The starting design was a helical minibinder of 83 residues with no well-defined way of sitting on its target, a cytochrome b5 heme-binding domain-containing protein from Saccharomycetales (the sequence shown may be just one domain). All the structures and binding effects described here came from calculation rather than experiment.

Target sequence: MFGSKDKEPTEIFKNNEKLSIKDLPIFTRSQLAQYNGTDKPELYVGIRGYIYDVTSNSNSYGPGKAYHKLVGKDVSRLLGLNKLKLLEDSDEYTWYTDDLDEKQQGIIDDWVKFFKMRYNIVGVIVDHN

Starting binder sequence: SMSLEELRRLANSVKEILESNPPEEFEVPEAKMAIMALDELKEATKARSKIPTKEEKELLEFIDKLRAEAAKIFEEAKAREAQ

Backbone model:
């Protein structure tokens, strides 16, 4: 899924832009955590409260792969801080961003733009505890 | 805490990501993700010992080489975005 000429991100982006938030399935953090490629076959990543289906990129996100630690949770804070927590089980708030500065918020927004171009939005997270 | 074998497997996973795709096809966020992963792996490897063992030193050198590759890919992707 790498490359600037891939037209699949264009179709995915168009579909994402048509979605109404009221029509998206609602997930708790506990429910989202199940979408880790093991408990459930899908791989989901949350950013700024929206859930992205990254199953098509299991080479990066699948069990045992470099980015697997991002799966099953809202990782907005990790992305804004340029941290992946690939190597630690952490109780840190992975989603909380209110204390991040303007540059860090911009980094998260860049990631949102990238994900919207490449991965379908499949839900919203309503439980940040 | 992660074992040396787990760290080695993750470093190889990043290597596969970097080498399975043409460098010019990386976008900035993809290259940044690889750099972030390698920085985390380096810190975790360093944390295992006060003075690195031979095997830890070899892994640190491997990670450093991958990071240099990812950094080059990142800078080239940034240059393409500016155009």
């Amino acid at each position: 899924m790498f490359g600037s000429k891939d037209k699949e991100p264009t179709e995915i982006f168009k579909n994402n832009e048509k979605l109404s938030i009221k029509d998206l399935p609602i997930f708790t953090r506990s429910q989202l955590a199940q979408y880790n490629g093991t408990d459930k076959p899908e791989l989901y990543v949350g950013i700024r409260g929206y859930i992205y289906d990254v199953t098509s990129n299991s080479n990066s996100y699948g069990p045992g792969k470099a980015y697997h630690k991002l799966v099953g949770k809202d990782v907005s804070r990790l992305l804004g801080l340029n941290k992946l927590k690939l190597l630690e089980d952490s109780d840190e708030y992975t989603w909380y961003t209110d204390d991040l500065d303007e540059k860090q918020q911009g980094i998260i927004d860049d990631w949102v733009k990238f994900f919207k171009m490449r991965y379908n939005i499949v839900g919203v997270i309503v439980d940040h505890n | 805490s992660m074992s040396l074998e787990e760290l080695r497997r993750l470093a190889n996973s990043v290597k596969e990501i970097l080498e399975s795709n043409p460098p010019e096809e990386f976008e900035v966020p993809e290259a940044k993700m690889a750099i972030m992963a390698l920085d985390e792996l380096k810190e975790a490897t360093k944390a295992r010992s006060k003075i690195p063992t031979k095997e830890e030193k070899e892994l640190l050198e491997f990670i450093d080489k991958l990071r240099a590759e990812a950094a080059k890919i990142f800078e080239e992707a940034k240059a393409r975005e500016a155009q």

Each step made one edit to the current lead, initially the starting design, and was compared against it.

Step 1 changed methionine 33 to threonine in the binder's second helix, and predicted affinity was lower. A long, flexible, nonpolar side chain had become a short, branched, polar one. Neither version had a reliable placement on the target, so no particular contact could be blamed.

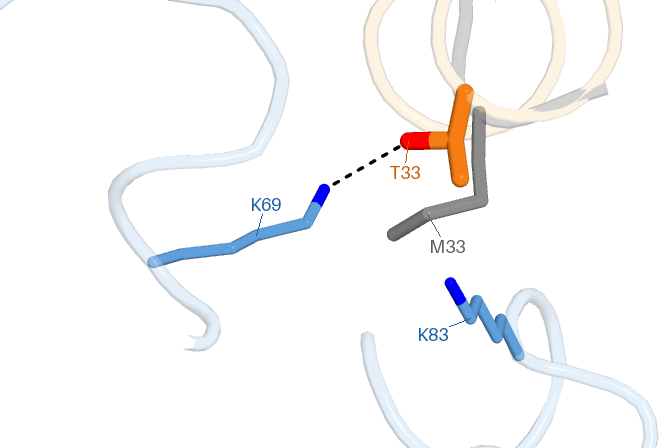
Methionine 33 to threonine, with the old binder overlaid on the new pose, showing the old side chain in gray, the new one in orange and target residues Lys69 and Lys83 in blue. In every panel, a dashed line is a polar contact in that particular model; only those that persist from model to model count as bonds in the text.

Step 2, proline 29 to arginine in the same helix, left predicted affinity about the same. The proline had no dependable contacts to compare, while the arginine lay against target Ala66. That contact brought no evident advantage, and the edit was not kept.

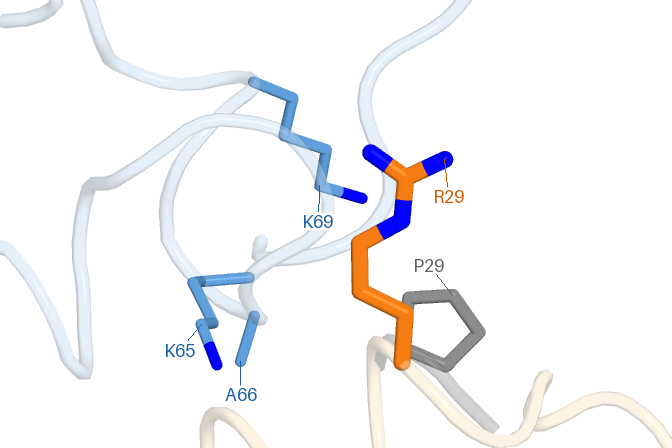
Proline 29 to arginine near target Lys65, Ala66 and Lys69, with the old binder overlaid on the new pose.

In step 3, glutamate 40 to leucine, also in the second helix, lowered predicted affinity. Leucine offered more nonpolar surface but lacked glutamate's charge and its ability to accept hydrogen bonds. With the pose uncertain before and after, it was unclear which difference mattered.

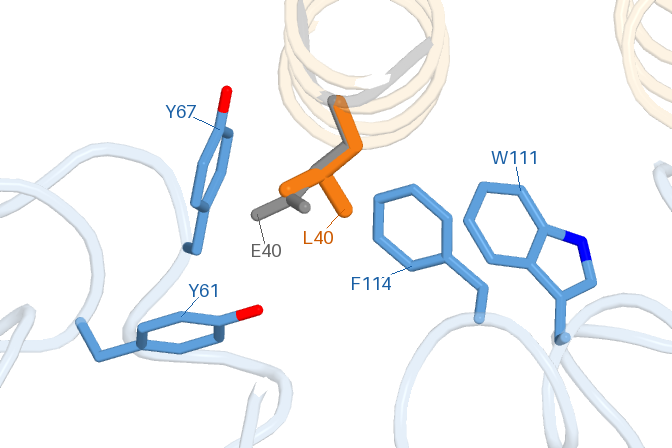
Glutamate 40 to leucine near target Tyr61, Tyr67, Trp111 and Phe114, with the old binder overlaid on the new pose.

Step 4 took proline 29 to tryptophan, and predicted affinity came out lower. A large aromatic ring can bury a great deal of surface if it finds a matching hollow, but the binder still had no settled position. There were no trustworthy contacts to explain the drop.

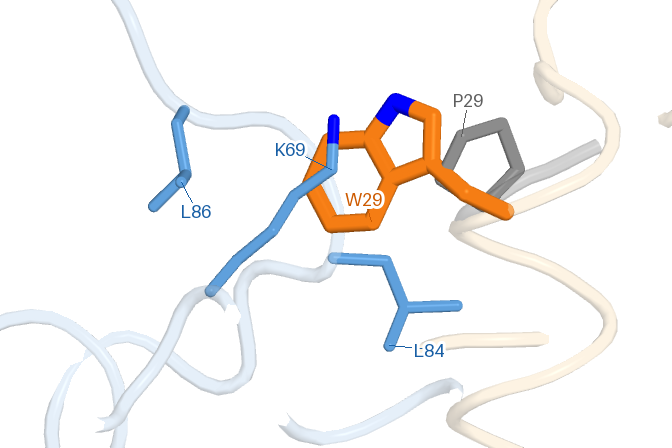
Proline 29 to tryptophan near target Lys69, Leu84 and Leu86, with the old binder overlaid on the new pose.

With methionine 36 to alanine, step 5 made no real difference to predicted affinity. This trimmed a second-helix side chain to a methyl group. As both poses were uncertain, the result said little about what Met36 might offer in a docked binder, and the methionine stayed.

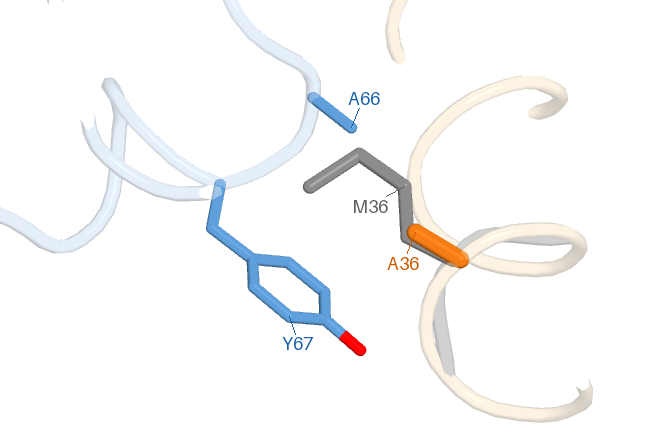
Methionine 36 to alanine near target Ala66 and Tyr67, with the old binder overlaid on the new pose.

Step 6 changed methionine 33 to tyrosine, which gave lower predicted affinity. The pose remained unresolved. A rigid aromatic ring had now fared poorly here, as had the small threonine, hinting that methionine's shape or flexibility mattered.

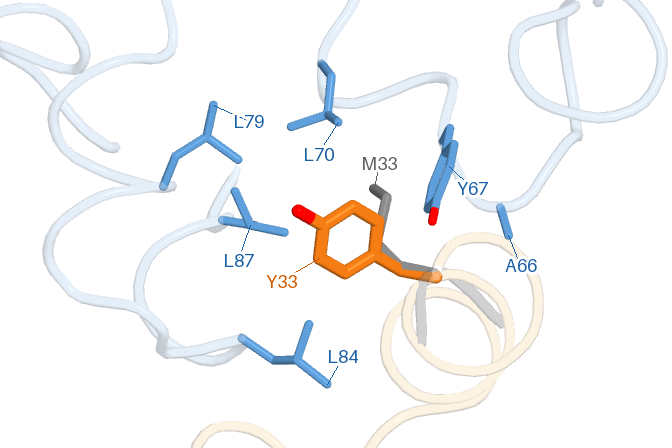
Methionine 33 to tyrosine near target Tyr67, Leu70, Leu79 and Leu84, with the old binder overlaid on the new pose.

Step 7 was serine 13 to leucine, in the binder's first helix, and predicted affinity was lower. The edit replaced a small hydrogen-bonding side chain with a bulkier, greasy one. Neither version docked convincingly, leaving the cause open, and the starting design remained the current lead.

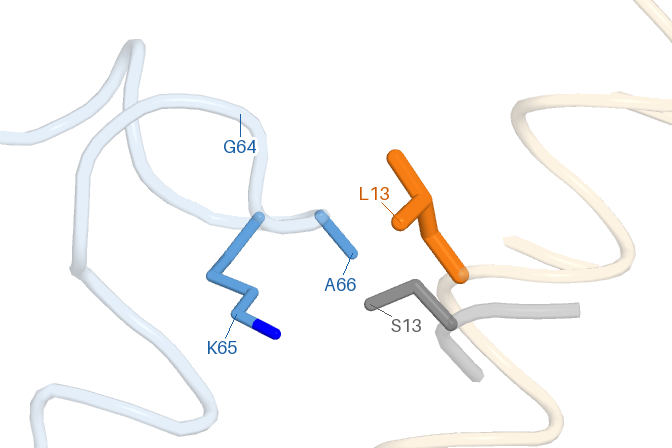
Serine 13 to leucine near target Gly64, Lys65 and Ala66.

In step 8, arginine 9 to glutamine, also in the first helix, made predicted affinity much higher. The binder now had a well-defined pose, in which Gln9 formed a hydrogen bond to the backbone of target Gly64. That glycine lies in a loop next to Lys65, so a neutral amide may have suited the spot better than a longer, positively charged arginine. One hydrogen bond seemed unlikely to explain the whole gain, which probably reflected the entire interface settling into place. This design became the current lead.

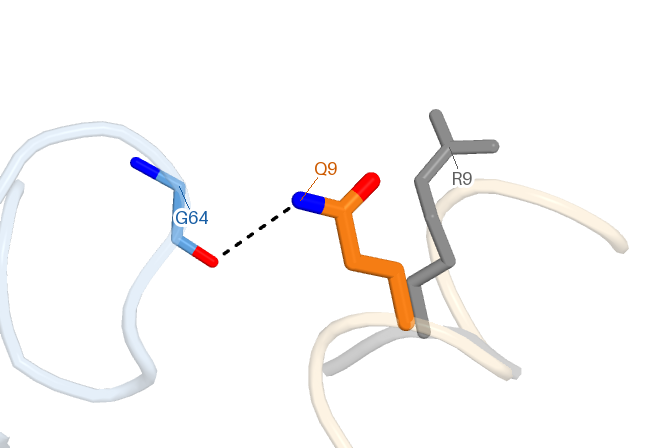
Arginine 9 to glutamine beside target Gly64.

Step 9 changed glutamate 40 to aspartate, and predicted affinity was far lower. In the current lead, Glu40 hydrogen-bonded to the backbone of target Leu84, Lys85 and Leu86 and rested against Leu84. Asp40 instead lay against target Arg118 and formed a salt bridge with it, in a different pose. Aspartate has the same charge but is one carbon shorter, so it may have been unable to reach the loop backbone from the original position. Together with the earlier leucine result, this suggested that the site needed both the carboxylate and the length.

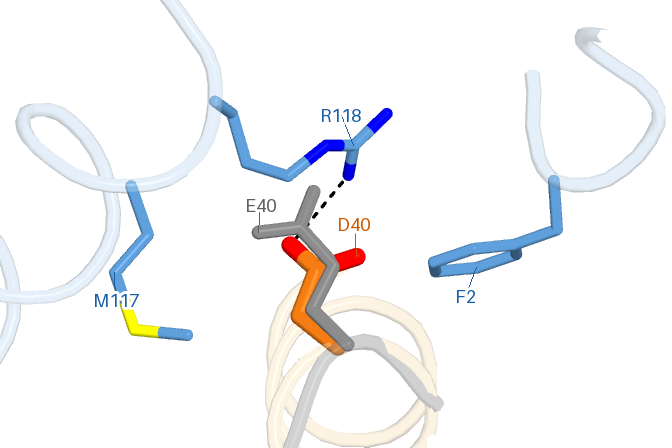
Glutamate 40 to aspartate near target Phe2, Met117 and Arg118, with the old binder overlaid on the new pose.

Glutamate 16 to lysine, in step 10, gave much lower predicted affinity. From the first helix, Glu16 had formed a salt bridge with target Lys65. The binder now sat differently, with Lys16 only grazing target Asp110. Reversing the charge would have put like charges together in the old arrangement, a plausible reason for the move.

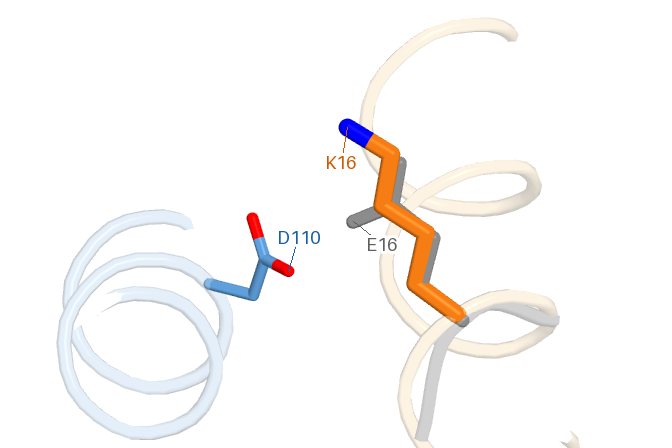
Glutamate 16 to lysine near target Asp110, with the old binder overlaid on the new pose.

At step 11 the edit was glutamate 30 to methionine, and predicted affinity fell a long way. Glu30, in the second helix, had lain against target Phe114 and Arg118 and made a salt bridge with the arginine. Met30 nestled against target Asn82, Leu84 and Trp111 in another pose. The new nonpolar contacts apparently could not replace a charge pair that had helped to orient the helix.

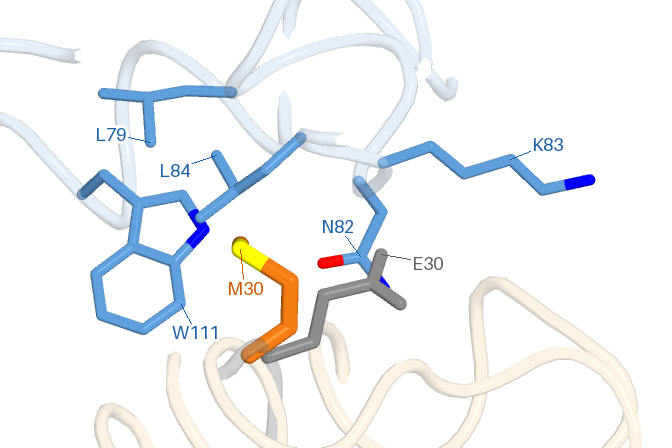
Glutamate 30 to methionine near target Asn82, Leu84 and Trp111, with the old binder overlaid on the new pose.

Step 12, methionine 33 to isoleucine, produced far lower predicted affinity. Met33 had fitted among target Tyr67, Leu70, Leu84 and Trp111. Ile33 kept the aromatic partners but lost the leucines, and the pose shifted. Binder Gln9 also lost its hydrogen bond to target Gly64, and binder Glu30 no longer packed against target Arg118. Isoleucine is hydrophobic too, but it is shorter and branches near the backbone. The pocket seemed to call for a long, slender, flexible chain, which would also fit the threonine and tyrosine results, although those lacked reliable poses.

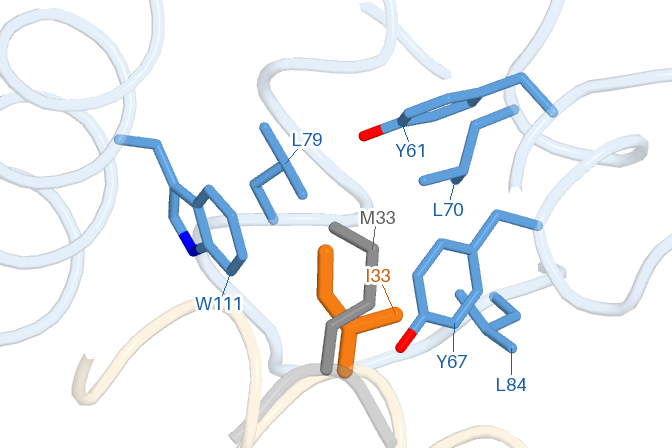
Methionine 33 to isoleucine among target Tyr67, Leu70, Leu84 and Trp111.

Step 13 changed glutamate 81 to alanine in the binder's third helix, and predicted affinity was higher. Glu81 had rested against target Lys5, whereas Ala81 only brushed Gly3, Ser4 and Lys5. Meanwhile, binder Val28 and Pro29 gained packing against target Phe2. The smaller side chain may have made room for the target's N-terminal segment to lay its phenylalanine on the second helix, so the benefit was possibly indirect. The edit was carried forward alongside Gln9 in the current lead.

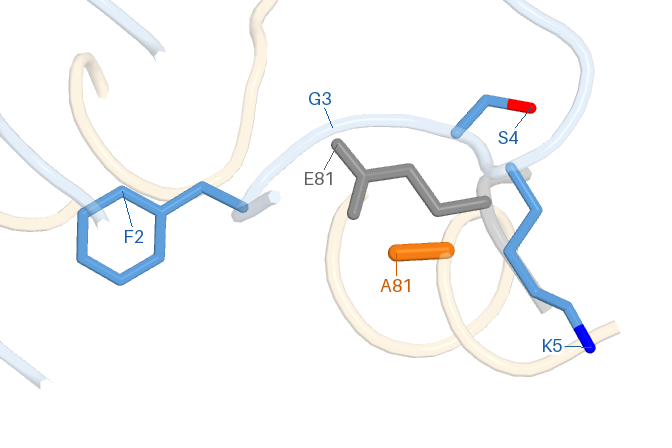
Glutamate 81 to alanine near target Phe2, Gly3, Ser4 and Lys5.

In step 14, glutamine 83 to arginine left predicted affinity essentially unchanged. Gln83, at the binder's C-terminal tip, had made only glancing contact with target Lys5. Arg83 hydrogen-bonded to that lysine through its own backbone, an interaction that needs no particular side chain. The edit was not adopted.

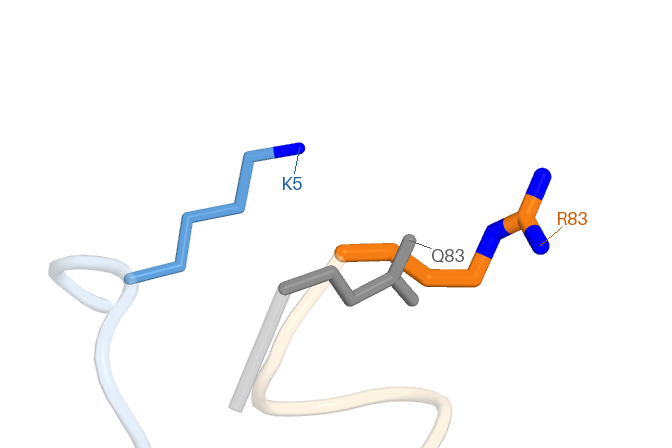
Glutamine 83 to arginine near target Lys5.

Step 15 replaced proline 29 with phenylalanine, and predicted affinity held about level. Pro29 had packed against target Phe2, Trp111 and Phe114. Phe29 kept Trp111 and Phe114 but exchanged Phe2 for Asp110. Elsewhere, binder Lys32 gained contact with target Trp111, while binder Leu41 lost contact with target Leu86. The gains and losses may simply have cancelled, and the proline was retained.

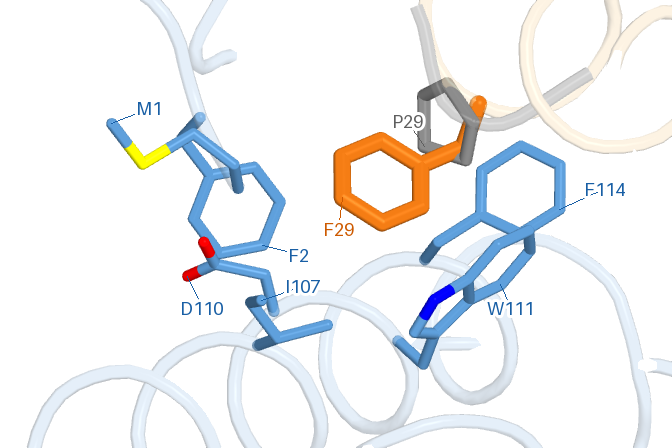
Proline 29 to phenylalanine near target Phe2, Asp110, Trp111 and Phe114.

Step 16, glutamine 83 to aspartate, had no appreciable effect on predicted affinity. As with arginine, the light touch on target Lys5 became a hydrogen bond from the binder's backbone. Opposite charges giving the same outcome suggested that this side chain mattered little, and the current lead stood.

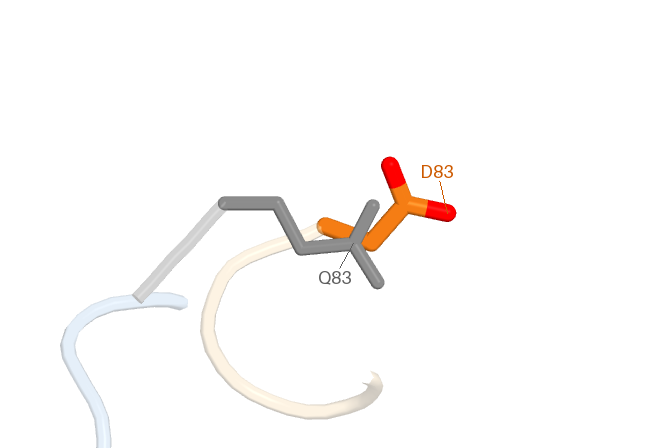
Glutamine 83 to aspartate, with no target residue close enough to be drawn.

The best design overall came from step 13 and carried two edits, arginine 9 to glutamine and glutamate 81 to alanine. Its predicted affinity was much higher than that of the starting design, and its modelled interface was well defined.

Final binder sequence: SMSLEELRQLANSVKEILESNPPEEFEVPEAKMAIMALDELKEATKARSKIPTKEEKELLEFIDKLRAEAAKIFEEAKARAAQ

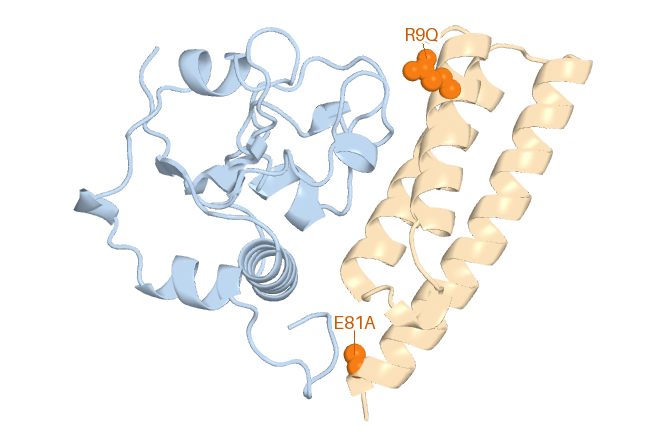
The whole final complex, with the target in pale blue, the binder in pale orange and the changed side chains, Gln9 and Ala81, as orange spheres.

Against this target, the predictions favored a hydrophobic center held in place by well-matched polar groups. At the center, binder position 33 did best with flexible, unbranched methionine, reaching among target Tyr67, Leu70, Leu84 and Trp111. Around it, they favored glutamate at binder position 16 for target Lys65, at 30 for Arg118, and at 40 for the backbone from Leu84 to Leu86. Neutral glutamine was preferred to arginine at position 9, beside target Gly64, and small alanine to glutamate at 81, near the target's N-terminus.

Other binder residues completed the modelled interface, though they were not edited once the pose had settled. Ser13 hydrogen-bonded to the backbone of target Ala66, Glu27 paired with target Lys7 and Arg118, and Lys32 hydrogen-bonded to target Asn82. Nonpolar Ile17, Val28, Met36, Leu41 and Ala44 covered target residues including Tyr67, Phe2, Leu84, Leu86 and Leu87.

The predictions argued against a branched or aromatic side chain at binder position 33, charge reversal at 16, loss of the acid at 30, a shorter or nonpolar residue at 40 and, less firmly, leucine at 13. None of the larger side chains tried at 29 improved on proline, and charge at 83 made little difference.